A helical leucine on SepF, a cell division protein from Gloeothece, lay at the centre of the site covered by this antibody Fv, ringed by heavy-chain side chains. All structures and binding outcomes described here were computed, not measured.

The target sequence, possibly a single domain, was: MRATQSELSVFYLSHLEEVTEVIDILRERQTVIVNLEQLNLAKTQRVIDWISGCTQAIDGQIIWLGERSFMFAPCTVKVIADESKRSYISPRVKVS

The starting Fv was: VH: QVQLVQSGAEVKKPGASVKVSCKASGYTFTRYIMHWVRQAPGQGLEWMGETLLNLDLATYNEKFKGKATMTRDTSTSTAYMELSSLRSEDTAVYYCTIRSYLYGDVKYWGQGTLVTVSS VL: DIVMTQTPLSLSVTPGQPASISCRSSQSLDDSDDDNSLEWYLQKPGQSPKLLIYKVSNLQSGVPDRFSGSGSGTDFTLKISRVEAEDVGVYYCFQSFNSVNTFGQGTKLEIK

Predicted structure:
């Protein structure tokens, strides 16, 4: 029986093996925010590629929130963003 | 396979700014991390920061925060490093260099750009 | 910031003799995810730096096998089994373990 409450998970990753927990949440069609500032840039890109591949496989959405923060949402969630307020950083990765 | 060609030497006055370009030729500009490294005359190498070229996401050496701005234009395969409020201590050769974030073992260097700051 | 300390800062070697350069980090560079954190570069006079060794001990393509790297934790070594005239220049170690990367001070190698 599914819970009736909406859940949003936030992860502050420090090791690559923690990505599997993020992927498990995405497989359950829940939204996740991931902060990668504790990783070097090489690991940061590896994590983004890893989670993005999984997100695309479920027709999900990938939203760069700026800096080292990313939102990954299932297609059943309507993501509304005010892109006019991000004049210096545009959402890089939007998945249709 | 990848070549990095930097913009030419610059002579600037104190207080001015300069923008150094680094143009990559090769297929996969966005598959690299770009580093910027400076070398003052007679001195060693100093890491300034890096950019994840896919996302235009930069990390700076604390010494250069507020001083350096690293950007890129994927349509022209060109990375940029801008220095503001130039001082005589900023006289150096500035290098761009890349490595693959997948393999880490391939590193290409630009030829260097001499920036001279003199009154 | 991780400080990288090289010794010696200058090295004068007779051709054909071995050379050894030490690099010490202010904290361990051991990485449970990836060992892609320690590199060695050579900057020959008037040239851009060139990668010699990556991931502590892996020889970059095109680099002679007389070069070797070793180490773990905080202590790393570059060795040249037989120094040749083209090896003249400044050698740097470089770490990319965390989000702030650093070079060692450099070791100038000269021929006697």
């Amino acid at each position: 029986m599914r819970a009736t409450q909406s859940e949003l998970s936030v992860f502050y990753l420090s090791h690559l093996e923690e990505v599997t927990e993020v992927i498990d949440i995405l497989r359950e069609r829940q939204t996740v925010i991931v902060n990668l500032e504790q990783l070097n840039l090489a690991k940061t890109q590896r994590v983004i590629d890893w989670i993005s591949g999984c997100t695309q496989a479920i027709d999900g959405q990938i939203i760069w929130l700026g800096e080292r923060s990313f939102m990954f949402a299932p297609c059943t969630v309507k993501v509304i963003a005010d892109e006019s307020k991000r004049s210096y950083i545009s959402p890089r990765v939007k998945v249709s | 396979q990848v070549q990095l060609v930097q913009s030419g030497a610059e002579v600037k006055k104190p207080g001015a700014s300069v923008k150094v370009s680094c143009k990559a030729s090769g297929y996969t500009f966005t598959r690299y991390i770009m580093h910027w490294v400076r070398q003052a005359p007679g001195q060693g190498l100093e890491w300034m920061g890096e950019t994840l070229l896919n996302l235009d996401l930069a990390t700076y050496n604390e010494k250069f925060k507020g001083k350096a701005t690293m950007t890129r234009d994927t349509s022209t395969s060109t990375a940029y490093m801008e220095l503001s409020s130039l001082r005589s201590e900023d006289t150096a050769v500035y290098y761009c260099t890349i490595r693959s974030y997948l393999y880490g073992d391939v590193k290409y260097w630009g030829q260097g750009t001499l920036v001279t700051v003199s009154s | 910031d991780i400080v990288m300390t090289q010794t010696p800062l200058s090295l004068s070697v007779t051709p054909g003799q071995p050379a050894s350069i030490s690099c010490r980090s202010s904290q361990s560079l051991d990485d449970s995810d990836d060992d892609n954190s320690l590199e060695w570069y050579l900057q020959k006079p008037g040239q851009s730096p060139k990668l010699l060794i990556y991931k502590v001990s892996n020889l970059q393509s095109g680099v002679p096998d007389r070069f070797s790297g070793s180490g773990s934790g905080t202590d790393f070594t570059l060795k040249i089994s037989r120094v040749e005239a083209e090896d003249v220049g400044v050698y740097y170690c470089f770490q990319s373990f965390n989000s702030v990367n650093t070079f060692g001070q450099g070791t100038k190698l000269e021929i006697k």

Numbering is sequential along each chain, not an antibody scheme. Binder residues are marked heavy or light, and all others belong to SepF.

That leucine, Leu41, touched heavy Ile33, Glu50, Leu52 and Leu57. Nearby, heavy Leu55 rested against Ile48 and Phe70, heavy Thr59 hydrogen-bonded to Arg68, and heavy Tyr101 lay along Ala42, Gln45 and Arg46 while hydrogen-bonding to Asp49. Light Asp31 and Asp33 formed salt bridges with Lys43, and the backbones of light Ser96 and Phe97 bonded to Asn40.

Trial 1 changed heavy Leu57 to Arg, heavy Arg99 to Val and light Asp31 to Gln, and came out far behind the starting baseline in the prediction. The variant could not be placed reliably on SepF. Heavy Leu57, in CDR-H2, had sat among Leu41, Trp64, Glu67 and Arg68, where another arginine may have been repelled by Arg68. Neutral light Gln31 also could not keep the Lys43 salt bridge. Heavy Arg99 had made no lasting contact.

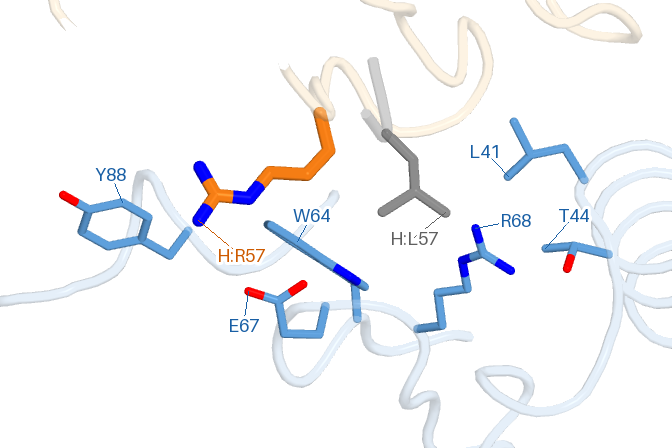
Heavy Leu57 to Arg is shown near Leu41, Trp64, Glu67 and Arg68, with the old side chain gray, the new one orange and SepF residues blue. Dashes in these pictures mark polar contacts in a single prediction; the text goes by what most predictions agree on, which may be fewer bonds.

Trial 2 combined heavy Ile33 to Glu, heavy Glu50 to Trp and heavy Leu55 to Ile. It fell far behind in the prediction, with no dependable binding geometry. The glutamate put charge where heavy Ile33 had covered nonpolar Leu41 and Ala42, and the tryptophan may have crowded Leu41. Isoleucine also reshaped the side chain facing Ile48 and Phe70, so the cause remained open.

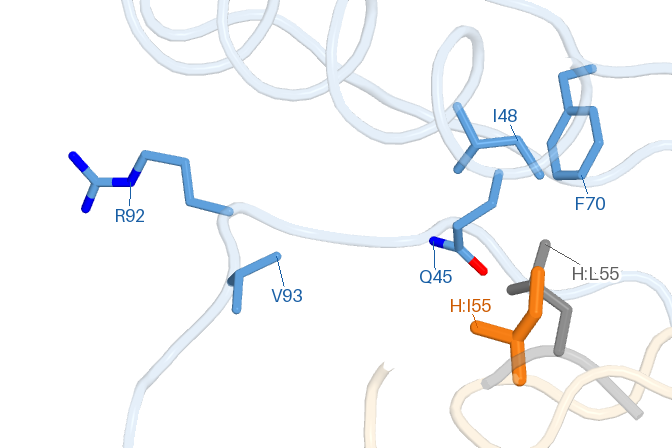
Heavy Leu55 to Ile is shown beside Gln45, Ile48 and Phe70.

In trial 3, heavy Ile33 to Tyr, heavy Leu55 to Phe and heavy Leu57 to Lys came out far behind in the prediction. No convincing complex emerged. The aromatic rings may have been too large for the spaces against Leu41 and Ile48, while lysine brought positive charge toward Arg68.

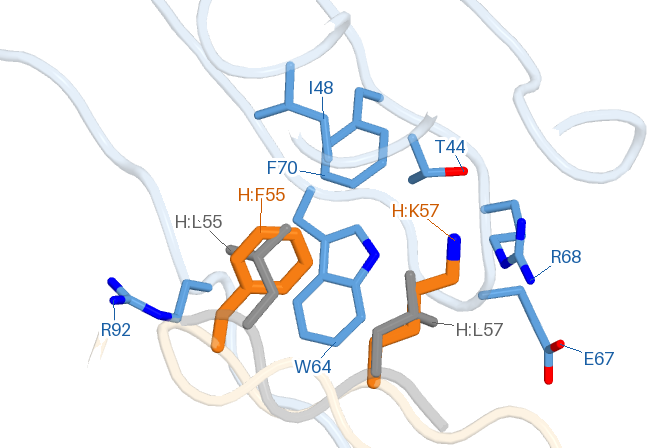
Heavy Leu55 to Phe and Leu57 to Lys are laid onto the earlier design's pose, near Ile48, Trp64, Arg68 and Phe70.

Trial 4 made the substitutions heavy Leu57 to Phe, heavy Ala58 to Val and light Ser99 to Ala. It came out ahead in the prediction and became the baseline. The new ring lay against Thr44, Arg68 and Phe70, plausibly filling this partly aromatic patch better than leucine. Heavy position 58, previously without a steady contact, bonded to Arg68 through its backbone. In CDR-L3, light Ser99 had only grazed Leu39, Asn40 and Arg68, whereas alanine settled against Gln38 with a backbone-to-backbone hydrogen bond.

Hydrogen bonds also appeared from heavy Glu50 to the Leu41 backbone, light Ser32 to Glu17, and the light Phe97 backbone to Lys43. Heavy Tyr101 lost its bond to Asp49, and light Asp33 let go of Lys43. No single substitution could be credited.

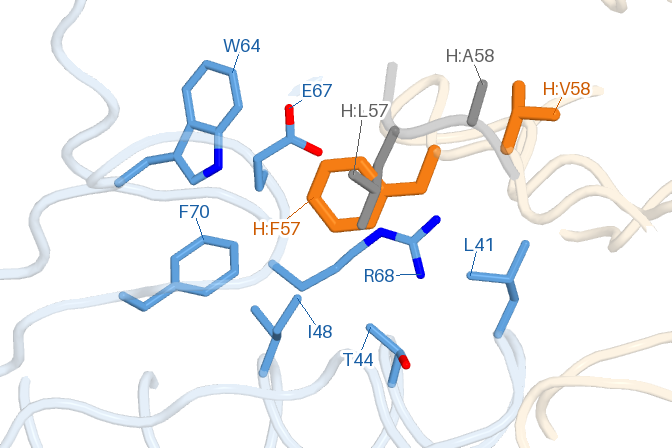
Heavy Leu57 to Phe and Ala58 to Val are shown with Thr44, Trp64, Arg68 and Phe70.

Trial 5 changed only heavy Thr59 to Asp, which came out ahead in the prediction and was carried forward. The hydrogen bond to Arg68 became a salt bridge, and the aspartate also touched Leu41. Charge pairing probably explained the gain. Around it, heavy Phe57 reached Glu67, heavy Tyr101 recovered Asp49 and light Asp33 met His15, while the hydrogen bonds recently gained by heavy Glu50, light Phe97 and light Ala99 disappeared.

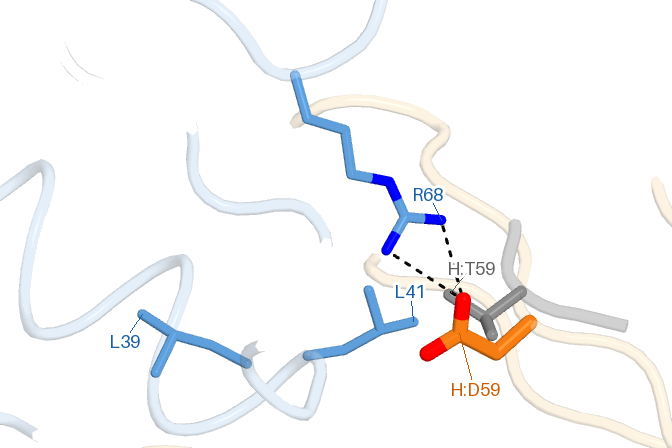
Heavy Thr59 to Asp is shown with Leu39, Leu41 and Arg68.

Trial 6, with heavy Leu102 to Gln, light Ser32 to Pro and light Phe97 to Tyr, came out about level in the prediction, so the baseline stayed. Proline leaned on His15, which serine had only brushed, and glutamine made a glancing new contact with Asp49. Tyrosine kept the backbone bond to Asn40, an interaction that needs no particular side chain.

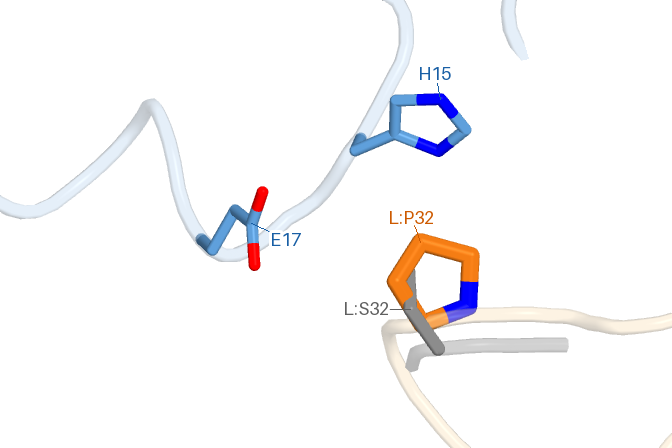
Light Ser32 to Pro is shown beside His15 and Glu17.

Trial 7 tested light Val56 to Ile, which finished roughly even in the prediction and was not kept. Neither side chain at this CDR-L2 position held a contact with SepF. Light Asp35 gained contact with Lys43 and a salt bridge to Arg46, without evident benefit.

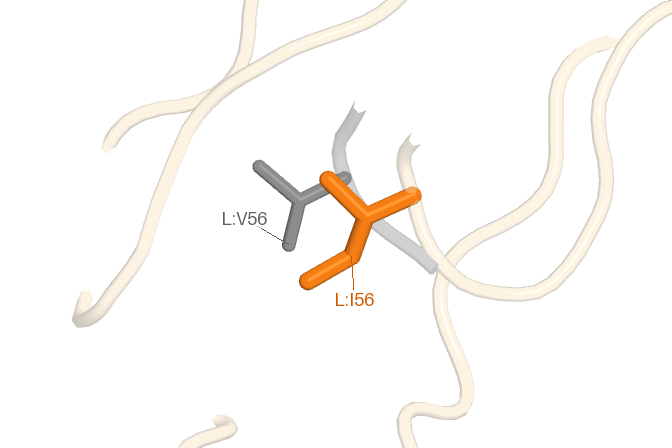
Light Val56 to Ile is shown with no SepF residue close enough to draw.

Trial 8 brought together heavy Phe57 to Gly, heavy Tyr101 to Phe and light Ser32 to Glu. The prediction put it far behind, and its position on SepF was unresolved. Glycine removed the ring that had spanned Thr44, Trp64, Glu67, Arg68 and Phe70. Phenylalanine lacked the hydroxyl for bonding to Asp49, and glutamate placed like charge near Glu17. Any of these could have contributed.

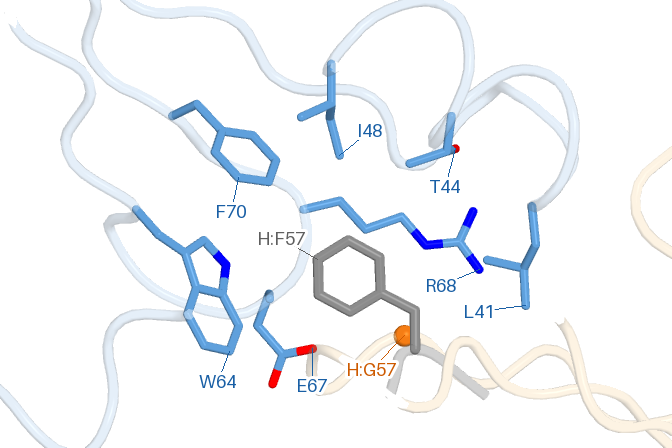
Heavy Phe57 to Gly is shown among Thr44, Trp64, Glu67, Arg68 and Phe70.

In trial 9, heavy Ile33 to Val, heavy Asp59 to Thr and light Asp33 to Leu came out ahead in the prediction, forming the new baseline. The smaller valine, in CDR-H1, still covered Leu41 and Ala42. Threonine returned the Arg68 salt bridge to a hydrogen bond. In CDR-L1, light Asp33 had by then touched His15, bonded to the Leu16 backbone and paired with Lys43; leucine instead lay against Leu16 and Glu17.

Heavy Glu50 regained its bond to the Leu41 backbone, heavy Phe57 traded Glu67 for Leu41, light Asp34 reached Leu16, and heavy Tyr101 lost Asp49. Nonpolar contact with Leu16 was a plausible source of the gain. Since heavy Asp59 had beaten threonine when tested alone, its reversal may simply have travelled with more useful substitutions.

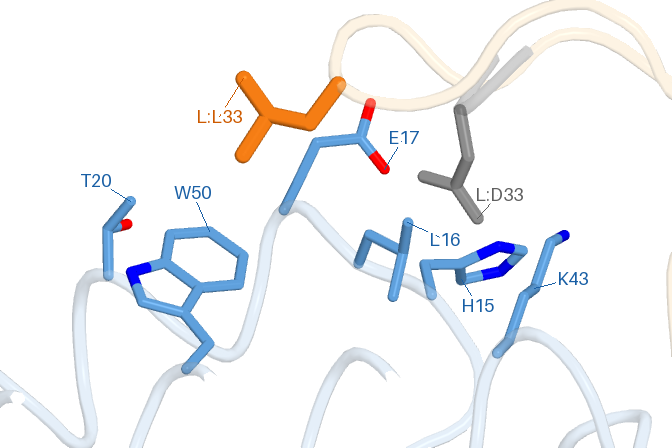
Light Asp33 to Leu is shown with His15, Leu16, Glu17 and Lys43.

Trial 10 changed heavy Leu102 to Gln, light Gln60 to Ala and light Phe97 to Tyr. It came out about level in the prediction and was set aside. The first two positions had no persistent contact before or after, and tyrosine reproduced phenylalanine's contact with His15 and its backbone bond to Lys43.

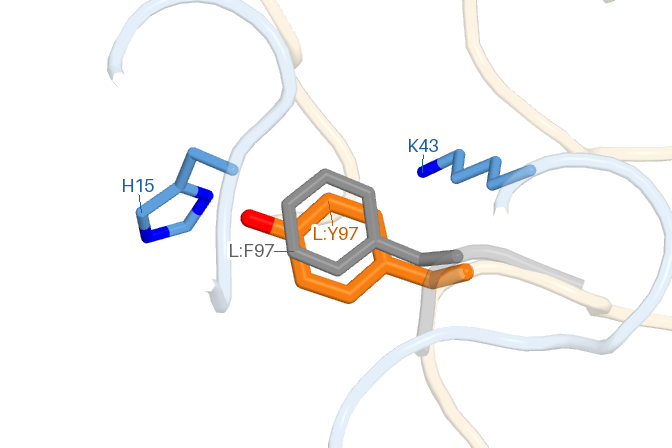
Light Phe97 to Tyr is shown with His15 and Lys43.

Trial 11, comprising heavy Tyr101 to His, light Ser32 to Ile and light Asp34 to Asn, came out behind in the prediction. In CDR-H3, histidine lost tyrosine's hold on Ala42 and Gln45. Isoleucine touched Glu17 but gave up serine's hydrogen bond to it. Asparagine kept neither the contact with Leu16 nor the salt bridges to Lys43 and Arg46, suggesting that this basic patch favored an acid. A new bridge from light Asp35 to Arg46 apparently did not offset the combined losses.

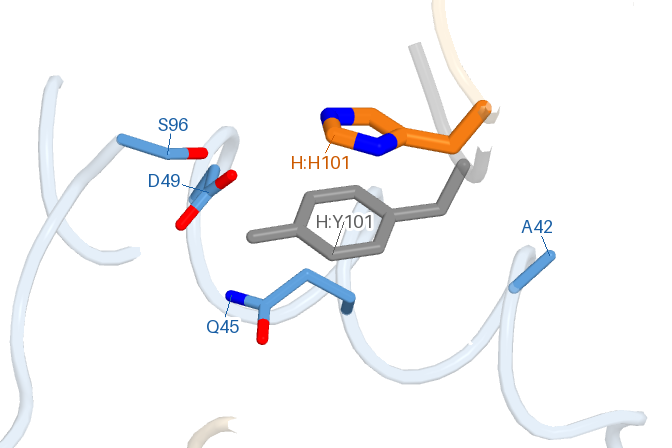
Heavy Tyr101 to His is shown near Ala42, Gln45 and Asp49.

Trial 12 introduced heavy Arg99 to Gln, light Ser32 to Pro and light Asn58 to Ser. The prediction was essentially unchanged, and the baseline stood. Proline replaced the hydrogen bond to Glu17 with simple packing, suggesting that the bond was dispensable. Glutamine just reached Ala42, and light position 58 stayed out of the interface.

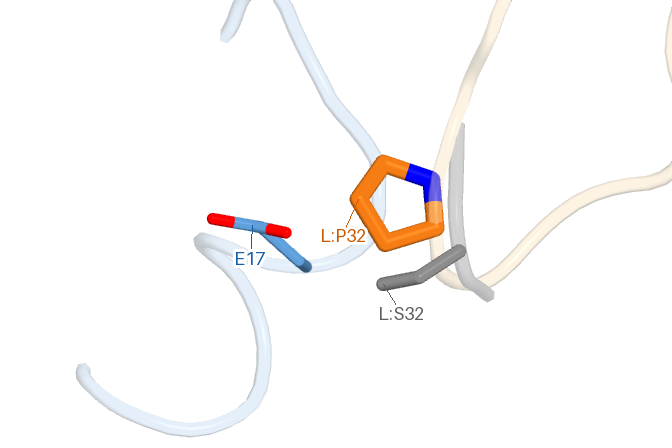
Light Ser32 to Pro is shown next to Glu17.

Trial 13 isolated light Phe97 to Tyr, which came out about even in the prediction and was not adopted. Tyrosine preserved the earlier contacts with His15 and Lys43 and added a hydrogen bond to His15. Such a bond may gain little when both partners could otherwise bond to water.

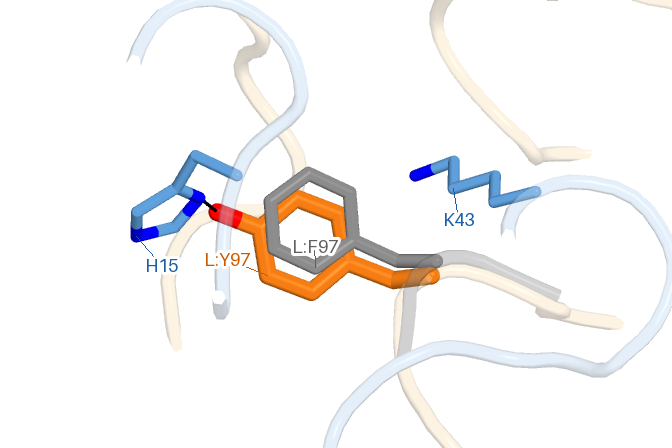
Light Phe97 to Tyr is shown beside His15 and Lys43.

In trial 14, heavy Arg99 to Gln, heavy Gly104 to Ser and light Ser32 to Pro roughly tied with the baseline in the prediction and were not kept. Glutamine again skimmed Ala42, and proline again rested on Glu17 in place of serine's hydrogen bond. Heavy position 104 engaged SepF as neither glycine nor serine.

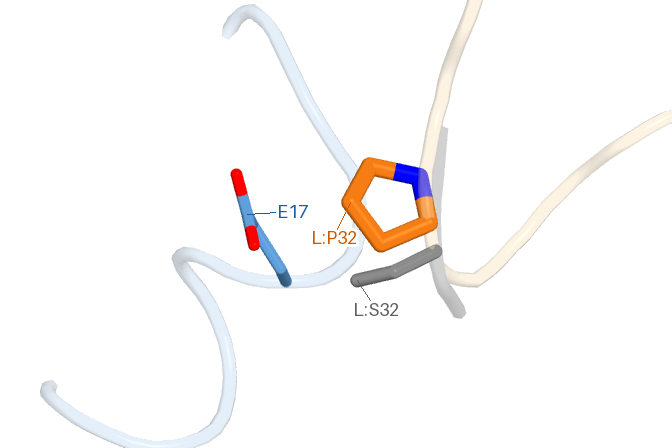
Light Ser32 to Pro is shown with Glu17.

Trial 15 changed heavy Leu52 to Tyr, heavy Asn54 to Ser and heavy Tyr101 to Phe, and came out far behind in the prediction. No trustworthy arrangement of the complex was found. All the original residues had converged on Gln45: heavy Leu52 lay against it and Leu41, heavy Asn54 hydrogen-bonded to it, and heavy Tyr101 covered it and Ala42. Tyrosine may have been too bulky at heavy position 52, or serine too short to reach Gln45, though the lost hydroxyl could not be excluded.

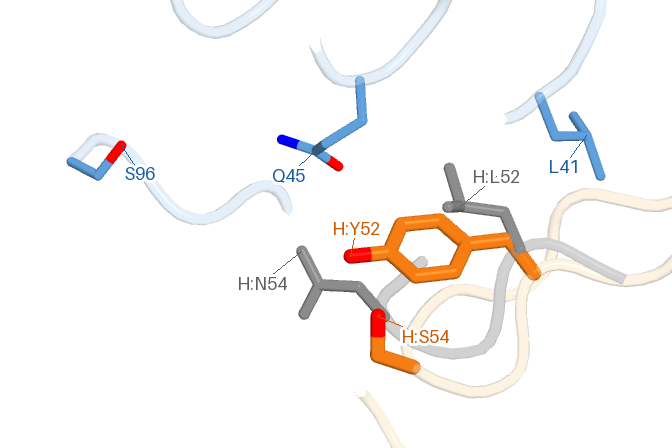
Heavy Leu52 to Tyr and Asn54 to Ser are shown near Leu41 and Gln45.

Trial 16 tested light Asn58 to Ser alone. It came out about level in the prediction, leaving the baseline in place. This CDR-L2 position made no stable contact with either side chain.

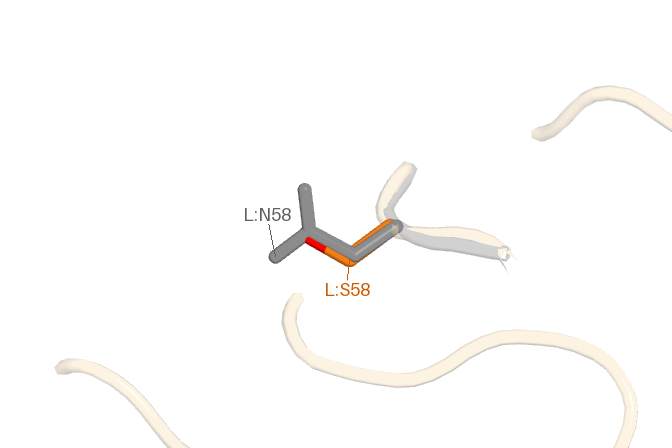
Light Asn58 to Ser is shown with no SepF residue within drawing range.

Trial 17 combined heavy Leu52 to Lys, light Ser32 to His and light Ser37 to Lys, and landed far behind in the prediction. Its binding mode was uncertain. Lysine at heavy position 52 would probably have buried a charge against Leu41. Histidine replaced the serine bonded to Glu17, and light Ser37 had no regular contact that could explain an effect.

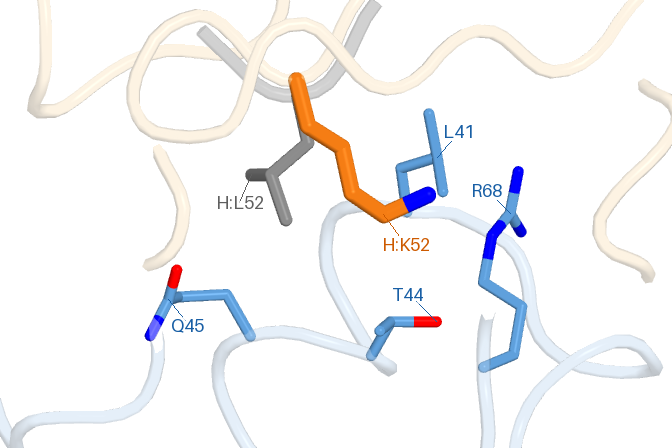
Heavy Leu52 to Lys is laid onto the earlier design's pose, near Leu41, Thr44 and Gln45.

Trial 18, with heavy Phe57 to Ile, light Phe97 to Leu and light Asn98 to Gly, came out behind in the prediction. Isoleucine kept Trp64 and Arg68 but no longer reached Leu41, Thr44 or Phe70. Leucine retained the backbone bond to Lys43 but lost His15. Glycine formed a backbone-to-backbone bond with Asn40, which asparagine had only grazed. The lost aromatic packing probably outweighed that bond.

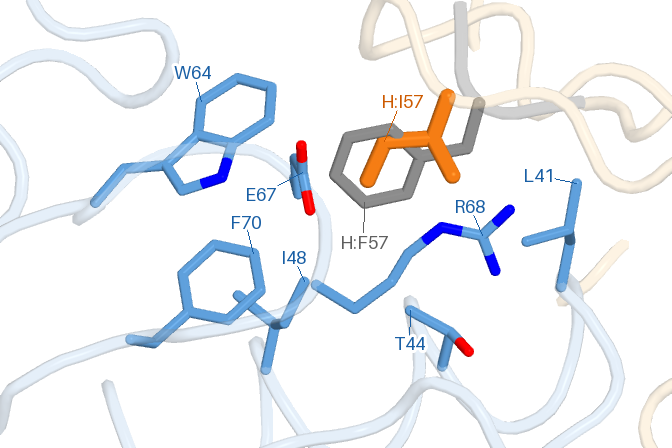
Heavy Phe57 to Ile is shown among Leu41, Thr44, Trp64, Arg68 and Phe70.

The best design overall was the baseline from trial 9, carrying heavy Ile33 to Val, heavy Leu57 to Phe, heavy Ala58 to Val, light Asp33 to Leu and light Ser99 to Ala. It came out far ahead of the start in the prediction, with moderate confidence in its modelled interface.

Its sequence was: VH: QVQLVQSGAEVKKPGASVKVSCKASGYTFTRYVMHWVRQAPGQGLEWMGETLLNLDFVTYNEKFKGKATMTRDTSTSTAYMELSSLRSEDTAVYYCTIRSYLYGDVKYWGQGTLVTVSS VL: DIVMTQTPLSLSVTPGQPASISCRSSQSLDDSLDDNSLEWYLQKPGQSPKLLIYKVSNLQSGVPDRFSGSGSGTDFTLKISRVEAEDVGVYYCFQSFNAVNTFGQGTKLEIK

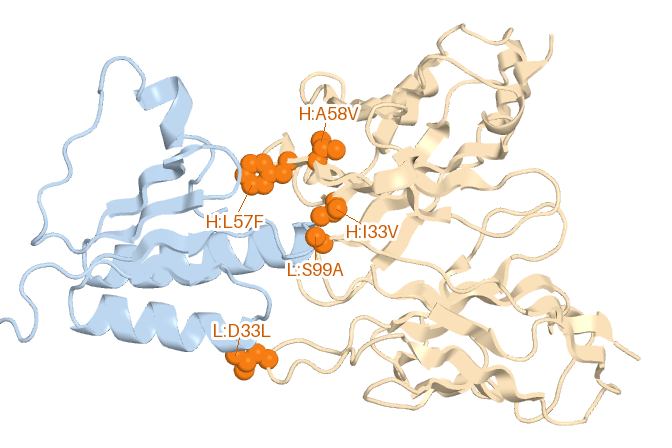
The whole final complex is shown with SepF pale blue, the binder pale orange and the side chains that differ from the start as orange spheres.

On this target, the predictions favored compact nonpolar side chains around Leu41, with valine or isoleucine at heavy 33 and leucine at heavy 52, beside heavy Glu50. They favored phenylalanine at heavy 57 to span Leu41, Trp64 and Phe70, and a polar partner for Arg68 at heavy 59, where aspartate gave the only isolated gain although the best design carried threonine. The leading design also kept heavy Asn54 and Tyr101 against Gln45, leucine at light 33 against Leu16, an acid at light 34 facing Lys43 and Arg46, and an aromatic ring at light 97 on His15. Heavy Val58 and light Ala99 supplied backbone hydrogen bonds.

Substitutions away from the interface, proline at light 32 and tyrosine at light 97 made little predicted difference. The predictions disfavored designs with charge or large rings at heavy 33 or 52, basic or smaller residues at heavy 57, a replacement for heavy Tyr101, or no acid at light 34. Those warnings all came from grouped substitutions, so they applied more firmly to the combinations than to any one residue.